Researcher: The target is the ribonuclease VapC from Micrococcales: MDYPVILLDTNVLIAPPAVWPAGAVLGSSIISLAELQHGIRSSASEEIRRNRVHRLAVWRELMDWILFDEHAAESYGELAARVKRLRPQHARSKDIMIAAQAHSLGIPLMTRNARDFEWVEDVVEILEAGD

The starting binder is this nanobody, numbered sequentially along its chain: DVQLVESGGGLVHPGGSLRLSCAASGRTSGVHAMGWFRQAPGKDREFVAAILWQLGKTYYADSVQGRFTISRDNDKNSVYLQMNSLKPEDTAVYYCAARKQLSFSSRPEDVDYWGRGTQVTVSS

This is the structural model for those sequences.
Amino acid sequence: MDYPVILLDTNVLIAPPAVWPAGAVLGSSIISLAELQHGIRSSASEEIRRNRVHRLAVWRELMDWILFDEHAAESYGELAARVKRLRPQHARSKDIMIAAQAHSLGIPLMTRNARDFEWVEDVVEILEAGD
Amino acid sequence: DVQLVESGGGLVHPGGSLRLSCAASGRTSGVHAMGWFRQAPGKDREFVAAILWQLGKTYYADSVQGRFTISRDNDKNSVYLQMNSLKPEDTAVYYCAARKQLSFSSRPEDVDYWGRGTQVTVSS
């Protein structure tokens, strides 16, 4: 039986859906780990920081963090050039890097805001996270 | 491009063990899954085991589950197949396989790179 591998955007890690696609193998980006670590250190209160630390600890038990390797960097070059040429400058570098990872790996990217990735949906399958 | 070199095949008695190795070389940064298929004389090439490189997730054919273990060595760009409790039915040429996508498939037509194969013979 074949199970899809799905790369998770940072906003899915922050607000995970109640239901995942049946049998899916979940992967997460090292870029998302960096974002979560930044959020912990930028927390407005100790209560928020402790909640974020706890949340990340749960994810670290469940997830492998996919590194941004040479193949991802090649995809990044292609996708970043596309954004500069064809799309408004709303796409952030971190979004382009995560999309480049999905592109290089040949797997879909799940996000809570599919509009952030409209510029790449012809070459990366974008899945919108549910409720 | 990507070259796969198998080793470790040989002749073994039933119940014995062998460890196959496959070293990948060339442009290996685009290899995201590796595994093993086997082909007995007169039969189709069939899936044995696979590992998703970046995630470490492993998959096994029902016929080898619990007896074979696939593992990887990132530093050497290598995968290994530890084969225990070998049976005459395991006799085949074992092929290393690699894919450019981080996904599992048991179909030979989805393999991007093949090794040349190594013979495993299990007999009295």
């Amino acid at each position: 039986m074949d199970y899809p591998v799905i790369l998770l955007d940072t906003n899915v890690l922050i607000a995970p859906p109640a239901v995942w696609p049946a049998g899916a193998v979940l992967g997460s980006s090292i870029i998302s780990l960096a974002e979560l670590q930044h959020g912990i250190r930028s927390s407005a209160s100790e209560e928020i920081r402790r909640n974020r630390v706890h949340r990340l600890a749960v994810w670290r038990e469940l997830m492998d963090w996919i590194l941004f390797d040479e193949h991802a960097a090649e995809s990044y070059g292609e996708l970043a050039a596309r954004v500069k040429r064809l799309r408004p400058q709303h796409a952030r570098s971190k979004d382009i890097m995560i999309a480049a990872q999905a592109h290089s790996l040949g797997i879909p990217l799940m996000t809570r805001n599919a509009r952030d990735f409209e510029w790449v949906e012809d070459v990366v399958e974008i899945l919108e996270a549910g409720d | 491009d990507v070259q796969l070199v198998e080793s470790g095949g040989g002749l073994v008695h039933p119940g014995g063990s062998l460890r196959l190795s496959c070293a990948a070389s060339g442009r290996t940064s685009g290899v995201h899954a590796m595994g093993w298929f086997r082909q007995a004389p007169g039969k189709d090439r069939e899936f044995v085991a696979a590992i998703l490189w970046q995630l470490g997730k492993t998959y096994y054919a029902d016929s080898v589950q619990g007896r074979f273990t696939i593992s990887r060595d990132n530093d050497k760009n290598s995968v290994y197949l530890q084969m225990n409790s070998l049976k005459p039915e395991d006799t085949a040429v074992y092929y290393c396989a690699a894919r450019k996508q981080l996904s599992f498939s048991s179909r030979p037509e989805d393999v991007d790179y093949w090794g040349r194969g190594t013979q495993v013979t299990v007999s009295s």

Modeller: Structures and binding outcomes here are all computed, and nothing is measured.

Researcher: The first round pairs the binder mutations L52→I in CDR2 and S106→N in CDR3. Would you categorise them as affinity-enhancing, affinity-reducing or affinity-neutral?

Modeller: Affinity-reducing, by prediction. In the starting design, L52 only grazes the target's V5, and S106 its D2. The variant has no reliable docked position, which such faint contacts don't explain, and neither mutation can be singled out. The starting design remains the baseline.

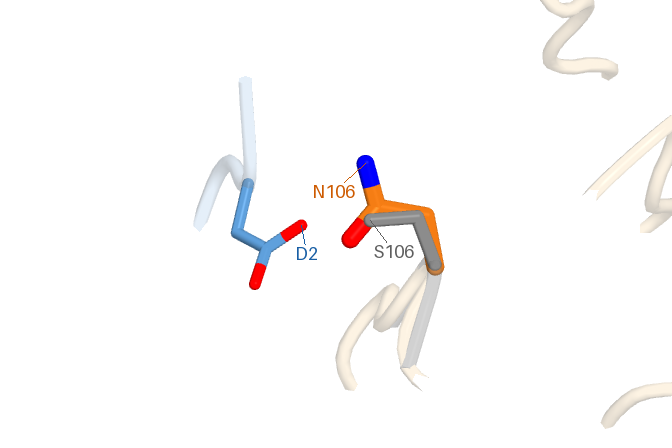
S106→N near target D2, with the variant laid onto the earlier pose, the old side chain gray, the new one orange and the target blue. Throughout, dashed lines are the polar contacts of just the one model drawn; the text goes by what most predictions agree on, which may be fewer bonds.

Researcher: Any binding penalty from G30→S in CDR1?

Modeller: None; it's a predicted bonus, and S30 joins the baseline. Glycine and serine both just brush the target's H71, but elsewhere the binder's Q54 now rests against target L105. Serine restricts the backbone more than glycine does, so it may help indirectly by steadying the loop.

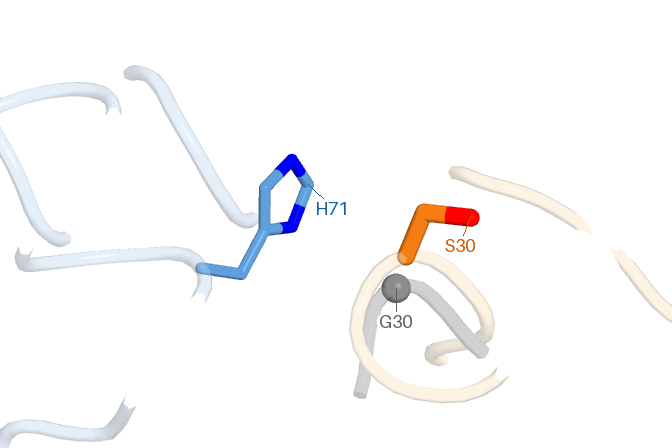
G30→S beside target H71.

Researcher: Does F104→S in CDR3 show enhanced affinity over that baseline?

Modeller: No, predicted affinity is greatly diminished. The binder's F104 lies against M1 and Y3 at the target's N-terminus, and with serine the complex has no dependable arrangement. This baseline seems to rely on the ring's nonpolar surface, so F104 stays.

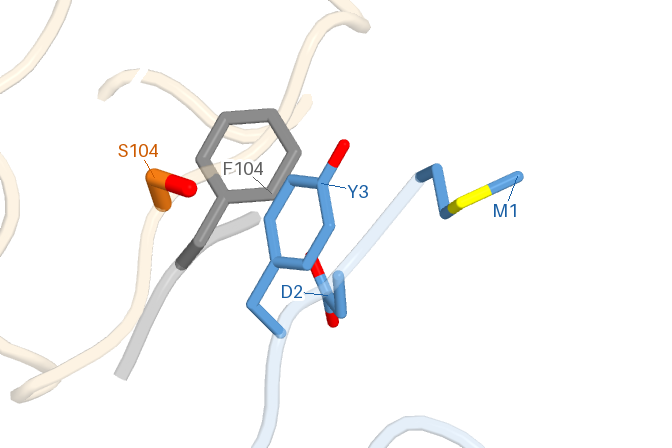
F104→S with target M1, D2 and Y3.

Researcher: Is F104→S together with Q101→R, also in CDR3, better, worse or the same for binding?

Modeller: Far worse in the prediction, so both are dropped. The binder's Q101 only skims target L105 and G106, while F104 covers M1 and Y3. Again no convincing complex emerges. F104→S alone does similar damage, so we learn only that arginine doesn't rescue it.

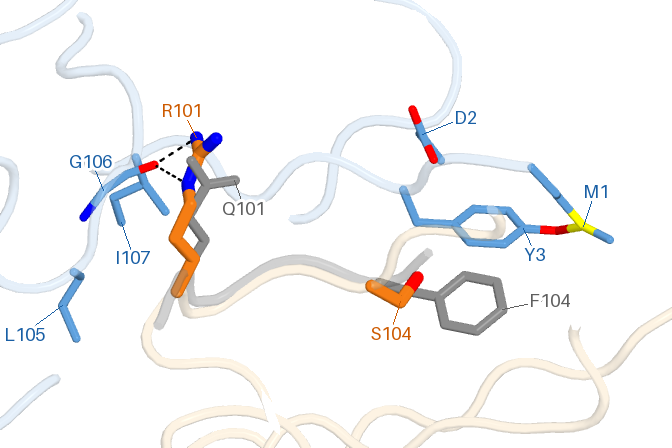
Q101→R and F104→S with target M1, D2, Y3, L105, G106 and I107.

Researcher: True or false: with S29→Y in CDR1, the binder no longer binds as well as the baseline.

Modeller: False; it's predicted to bind better, and Y29 is carried forward. S29 makes a backbone hydrogen bond to the target's H71. Tyrosine instead lies along target E70, H71 and E74 and hydrogen-bonds to E74. It plausibly suits this helix because the ring covers a broad surface while the hydroxyl can reach a carboxylate.

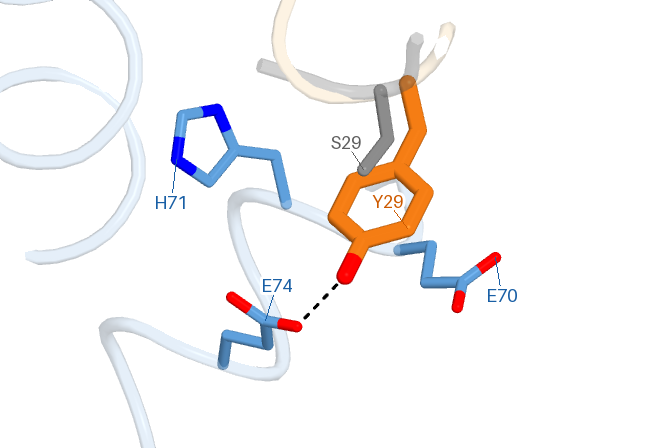
S29→Y against target E70, H71 and E74.

Researcher: With Y29 in place, classify the effect of F104→S on affinity: enhancing, neutral or detrimental?

Modeller: Detrimental in the model, though less severely than before. In this baseline the binder's F104 only brushes target M1, D2 and Y3, and serine does the same, while the binder's S106 settles against M1. The complex holds together, perhaps because Y29 now shares the load. The baseline keeps F104.

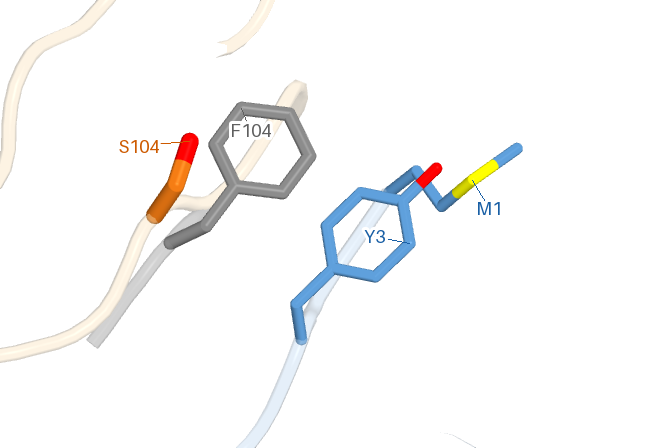
F104→S near target M1 and Y3.

Researcher: How would you categorise F104→S combined with S106→T?

Modeller: As affinity-enhancing, according to the prediction, and both enter the baseline. The old side chains scarcely reach the target's N-terminus. Now the binder's S104 forms a backbone-to-backbone hydrogen bond with target Y3 and sits against it. T106 pairs its backbone with target M1, makes a further hydrogen bond to that backbone, and leans on Y3. The binder's Q101 also closes onto target G106.

Researcher: Which mutation is responsible?

Modeller: Adding T106 is the only difference from the previous round, so it makes the difference when serine is at 104. Threonine favors an extended backbone, which may encourage this strand-like pairing. Its effect alongside F104 is unknown.

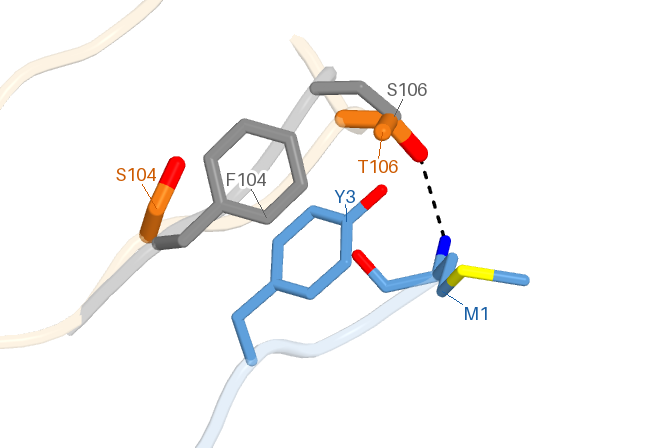
F104→S and S106→T with target M1 and Y3.

Researcher: Does H32→K in CDR1 carry a binding penalty?

Modeller: Yes, a large predicted one, so H32 stays. That histidine hydrogen-bonds to the target's H71 and to the backbone of the target's S104, and nestles against its H71 and L105. With lysine, no trustworthy pose is found. A flexible, charged chain probably can't replace a compact ring that holds its polar atoms in fixed directions.

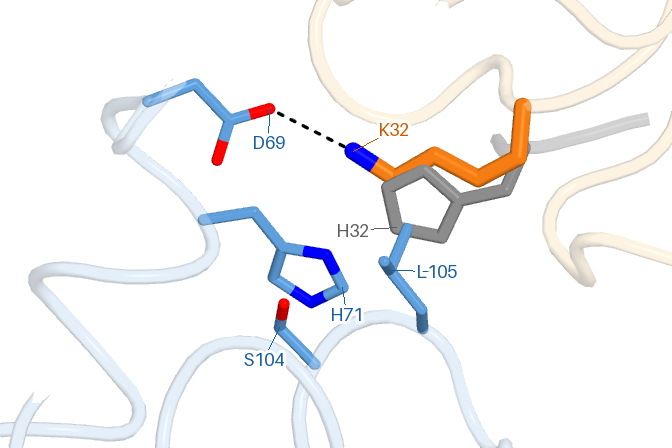
H32→K among target D69, H71, S104 and L105.

Researcher: Does Y29→N enhance affinity over the baseline?

Modeller: No, computed affinity falls sharply, and Y29 is retained. The tyrosine covers target E70 and H71 and hydrogen-bonds to E74, whereas the asparagine variant has no settled placement. Asparagine can donate hydrogen bonds too, but probably lacks the reach and surface. Size can't be the whole story, since earlier designs dock with serine here.

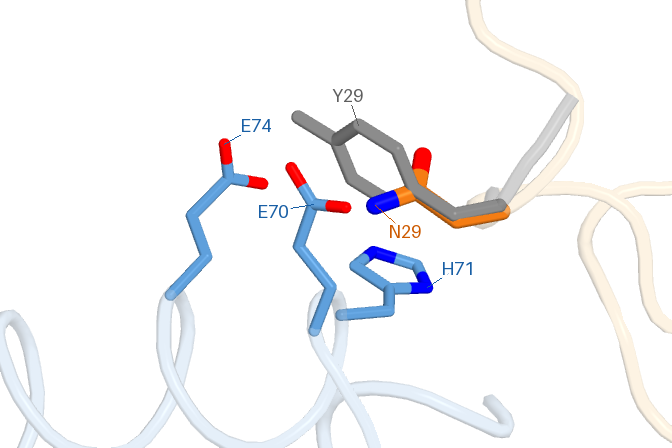
Y29→N by target E70, H71 and E74, with the variant laid onto the earlier pose.

Researcher: Is the variant with Y59→M in CDR2 and L102→V in CDR3 better, worse or the same?

Modeller: It's expected to bind much worse, and neither is kept. The binder's Y59 rests on target Y3. Its L102 fits against target L105 and I107, with a backbone-to-backbone hydrogen bond to L105. The variant docks unconvincingly. Losing an aromatic ring or shortening a hydrophobic side chain could each be the cause.

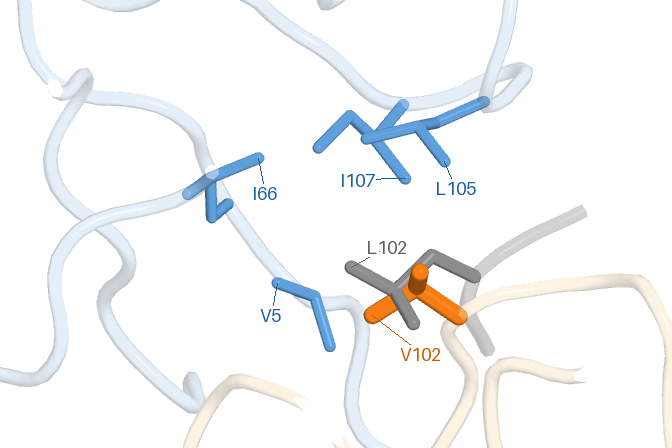
L102→V with target V5, I66, L105 and I107.

Researcher: True or false: with S104→K, the binder no longer binds as well.

Modeller: True, it's predicted to bind far less well, so serine stays. Lysine keeps the backbone hydrogen bond to target Y3, but lies against target V25 instead of Y3, and the pose shifts. The binder's L102 gains packing and a backbone bond with target V5, and its S103 hydrogen-bonds to target D2. Meanwhile, the binder's R27 loses its salt bridge to target E74, and Y29 loses its hydrogen bond to E74 and its contact with E70. The long side chain seems to reseat CDR3 at CDR1's expense.

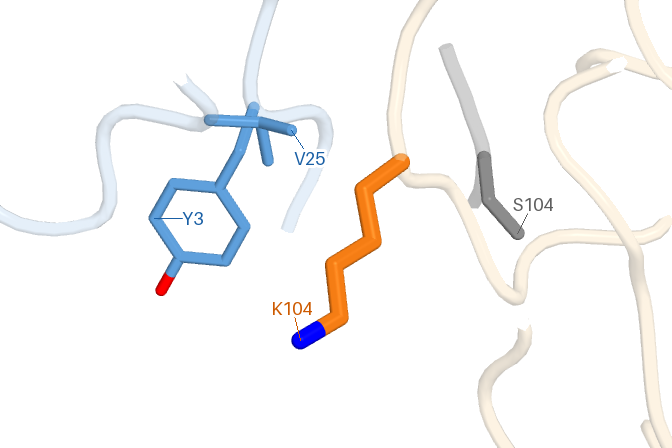
S104→K with target Y3 and V25, with the old binder laid onto the new pose.

Researcher: Is L102→I enhancing, neutral or detrimental?

Modeller: Strongly detrimental to predicted affinity, so L102 remains. Leucine supplies that backbone bond to target L105 and the fit against L105 and I107, while isoleucine yields no credible complex. They are equal in size and both hydrophobic, which points to shape. Isoleucine branches next to the backbone, as does the valine tried earlier, and that may crowd the backbone pairing.

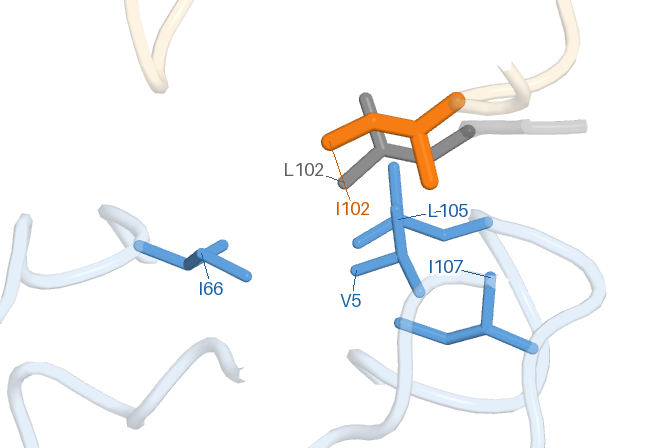
L102→I with target V5, I66, L105 and I107.

Researcher: Where would you place K57→R in CDR2 with T106→L: affinity-enhancing, reducing or neutral?

Modeller: Heavily affinity-reducing in the model, and the baseline stands. The binder's K57 lies against target V25, and T106 hydrogen-bonds to the backbone of target M1 and contacts Y3. The variant's position is uncertain. Leucine lacks threonine's hydroxyl, and arginine has a broader tip than lysine, but their effects can't be separated.

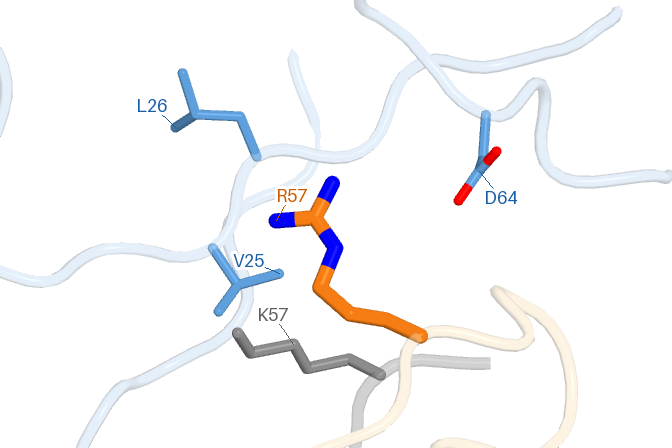
K57→R near target V25, L26 and D64.

Researcher: Any penalty from R27→E in CDR1 with S104→V?

Modeller: None to speak of is predicted, and no bonus either, so the baseline is unchanged. The binder's R27 forms a salt bridge with target E74, while glutamate makes no lasting contact. Valine keeps serine's backbone bond and packing with target Y3. The binder's Y29 gains packing on target E74, and its Q101 leaves target G106. The salt bridge may be dispensable and valine tolerated, though opposing effects could be cancelling.

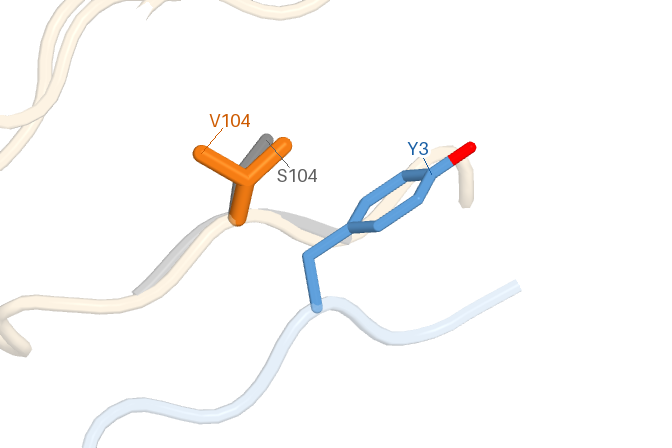
S104→V against target Y3.

Researcher: Do Y29→W and the CDR2 mutation L55→V together enhance affinity?

Modeller: No, modelled affinity drops steeply, and both are discarded. The baseline has Y29 on target E70 and H71, hydrogen-bonded to E74, and L55 against target I66. The variant finds no reliable pose. Tryptophan is bulkier and has no hydroxyl, while valine may fall short of I66; either could be responsible.

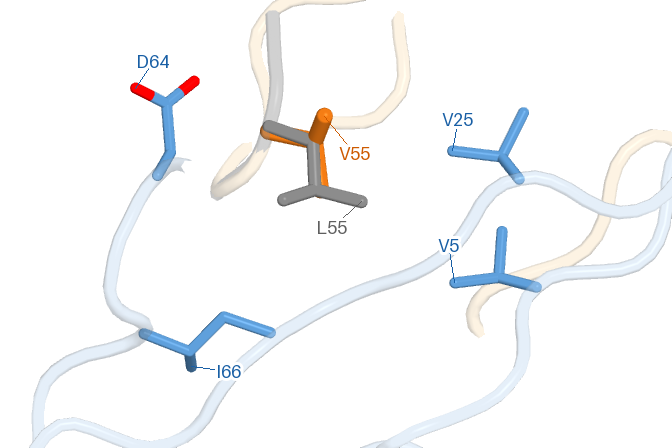
L55→V near target V5, V25, D64 and I66, with the variant laid onto the earlier pose.

Researcher: Which design is best overall?

Modeller: The one carrying S29→Y, G30→S, F104→S and S106→T. It has a confidently modelled interface and is predicted to bind far better than the start: DVQLVESGGGLVHPGGSLRLSCAASGRTYSVHAMGWFRQAPGKDREFVAAILWQLGKTYYADSVQGRFTISRDNDKNSVYLQMNSLKPEDTAVYYCAARKQLSSSTRPEDVDYWGRGTQVTVSS

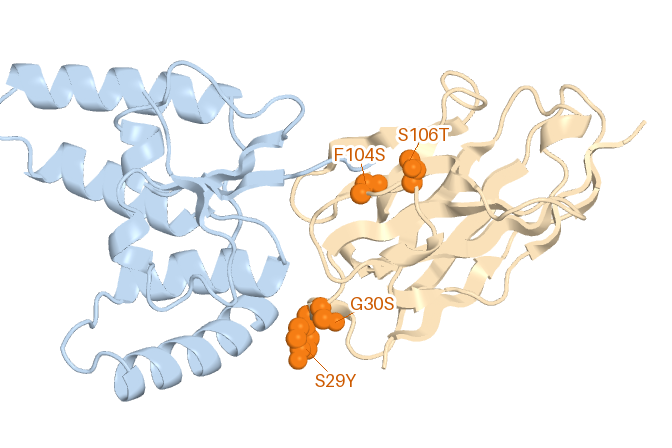
The final complex, with the target pale blue, the binder pale orange and side chains that differ from the start as orange spheres.

Researcher: What does this target want from a binder?

Modeller: Around the target's E70, H71 and E74 helix, the predictions favor tyrosine at binder position 29 for coverage and a hydrogen bond, serine at 30, and histidine at 32 to link target H71 with S104 and L105. The binder's R27 salt bridge looks less essential.

Against target L105 and I107, they favor leucine at binder position 102. Along the target's N-terminus, they favor backbone pairing, with threonine at binder 106 accompanied by a small residue at 104, serine or possibly valine. The binder's S105 hydrogen-bonds to target D2 and its R107 forms a salt bridge there, although its D110 puts a like charge nearby. In CDR2, Q54 and L55 meet target I66, K57 meets V25 and Y59 meets Y3, but none is tested alone.

In the binder, the predictions argue against asparagine at 29, lysine at 32 or 104, branching next to the backbone at 102, and replacing F104 with serine unless T106 comes with it.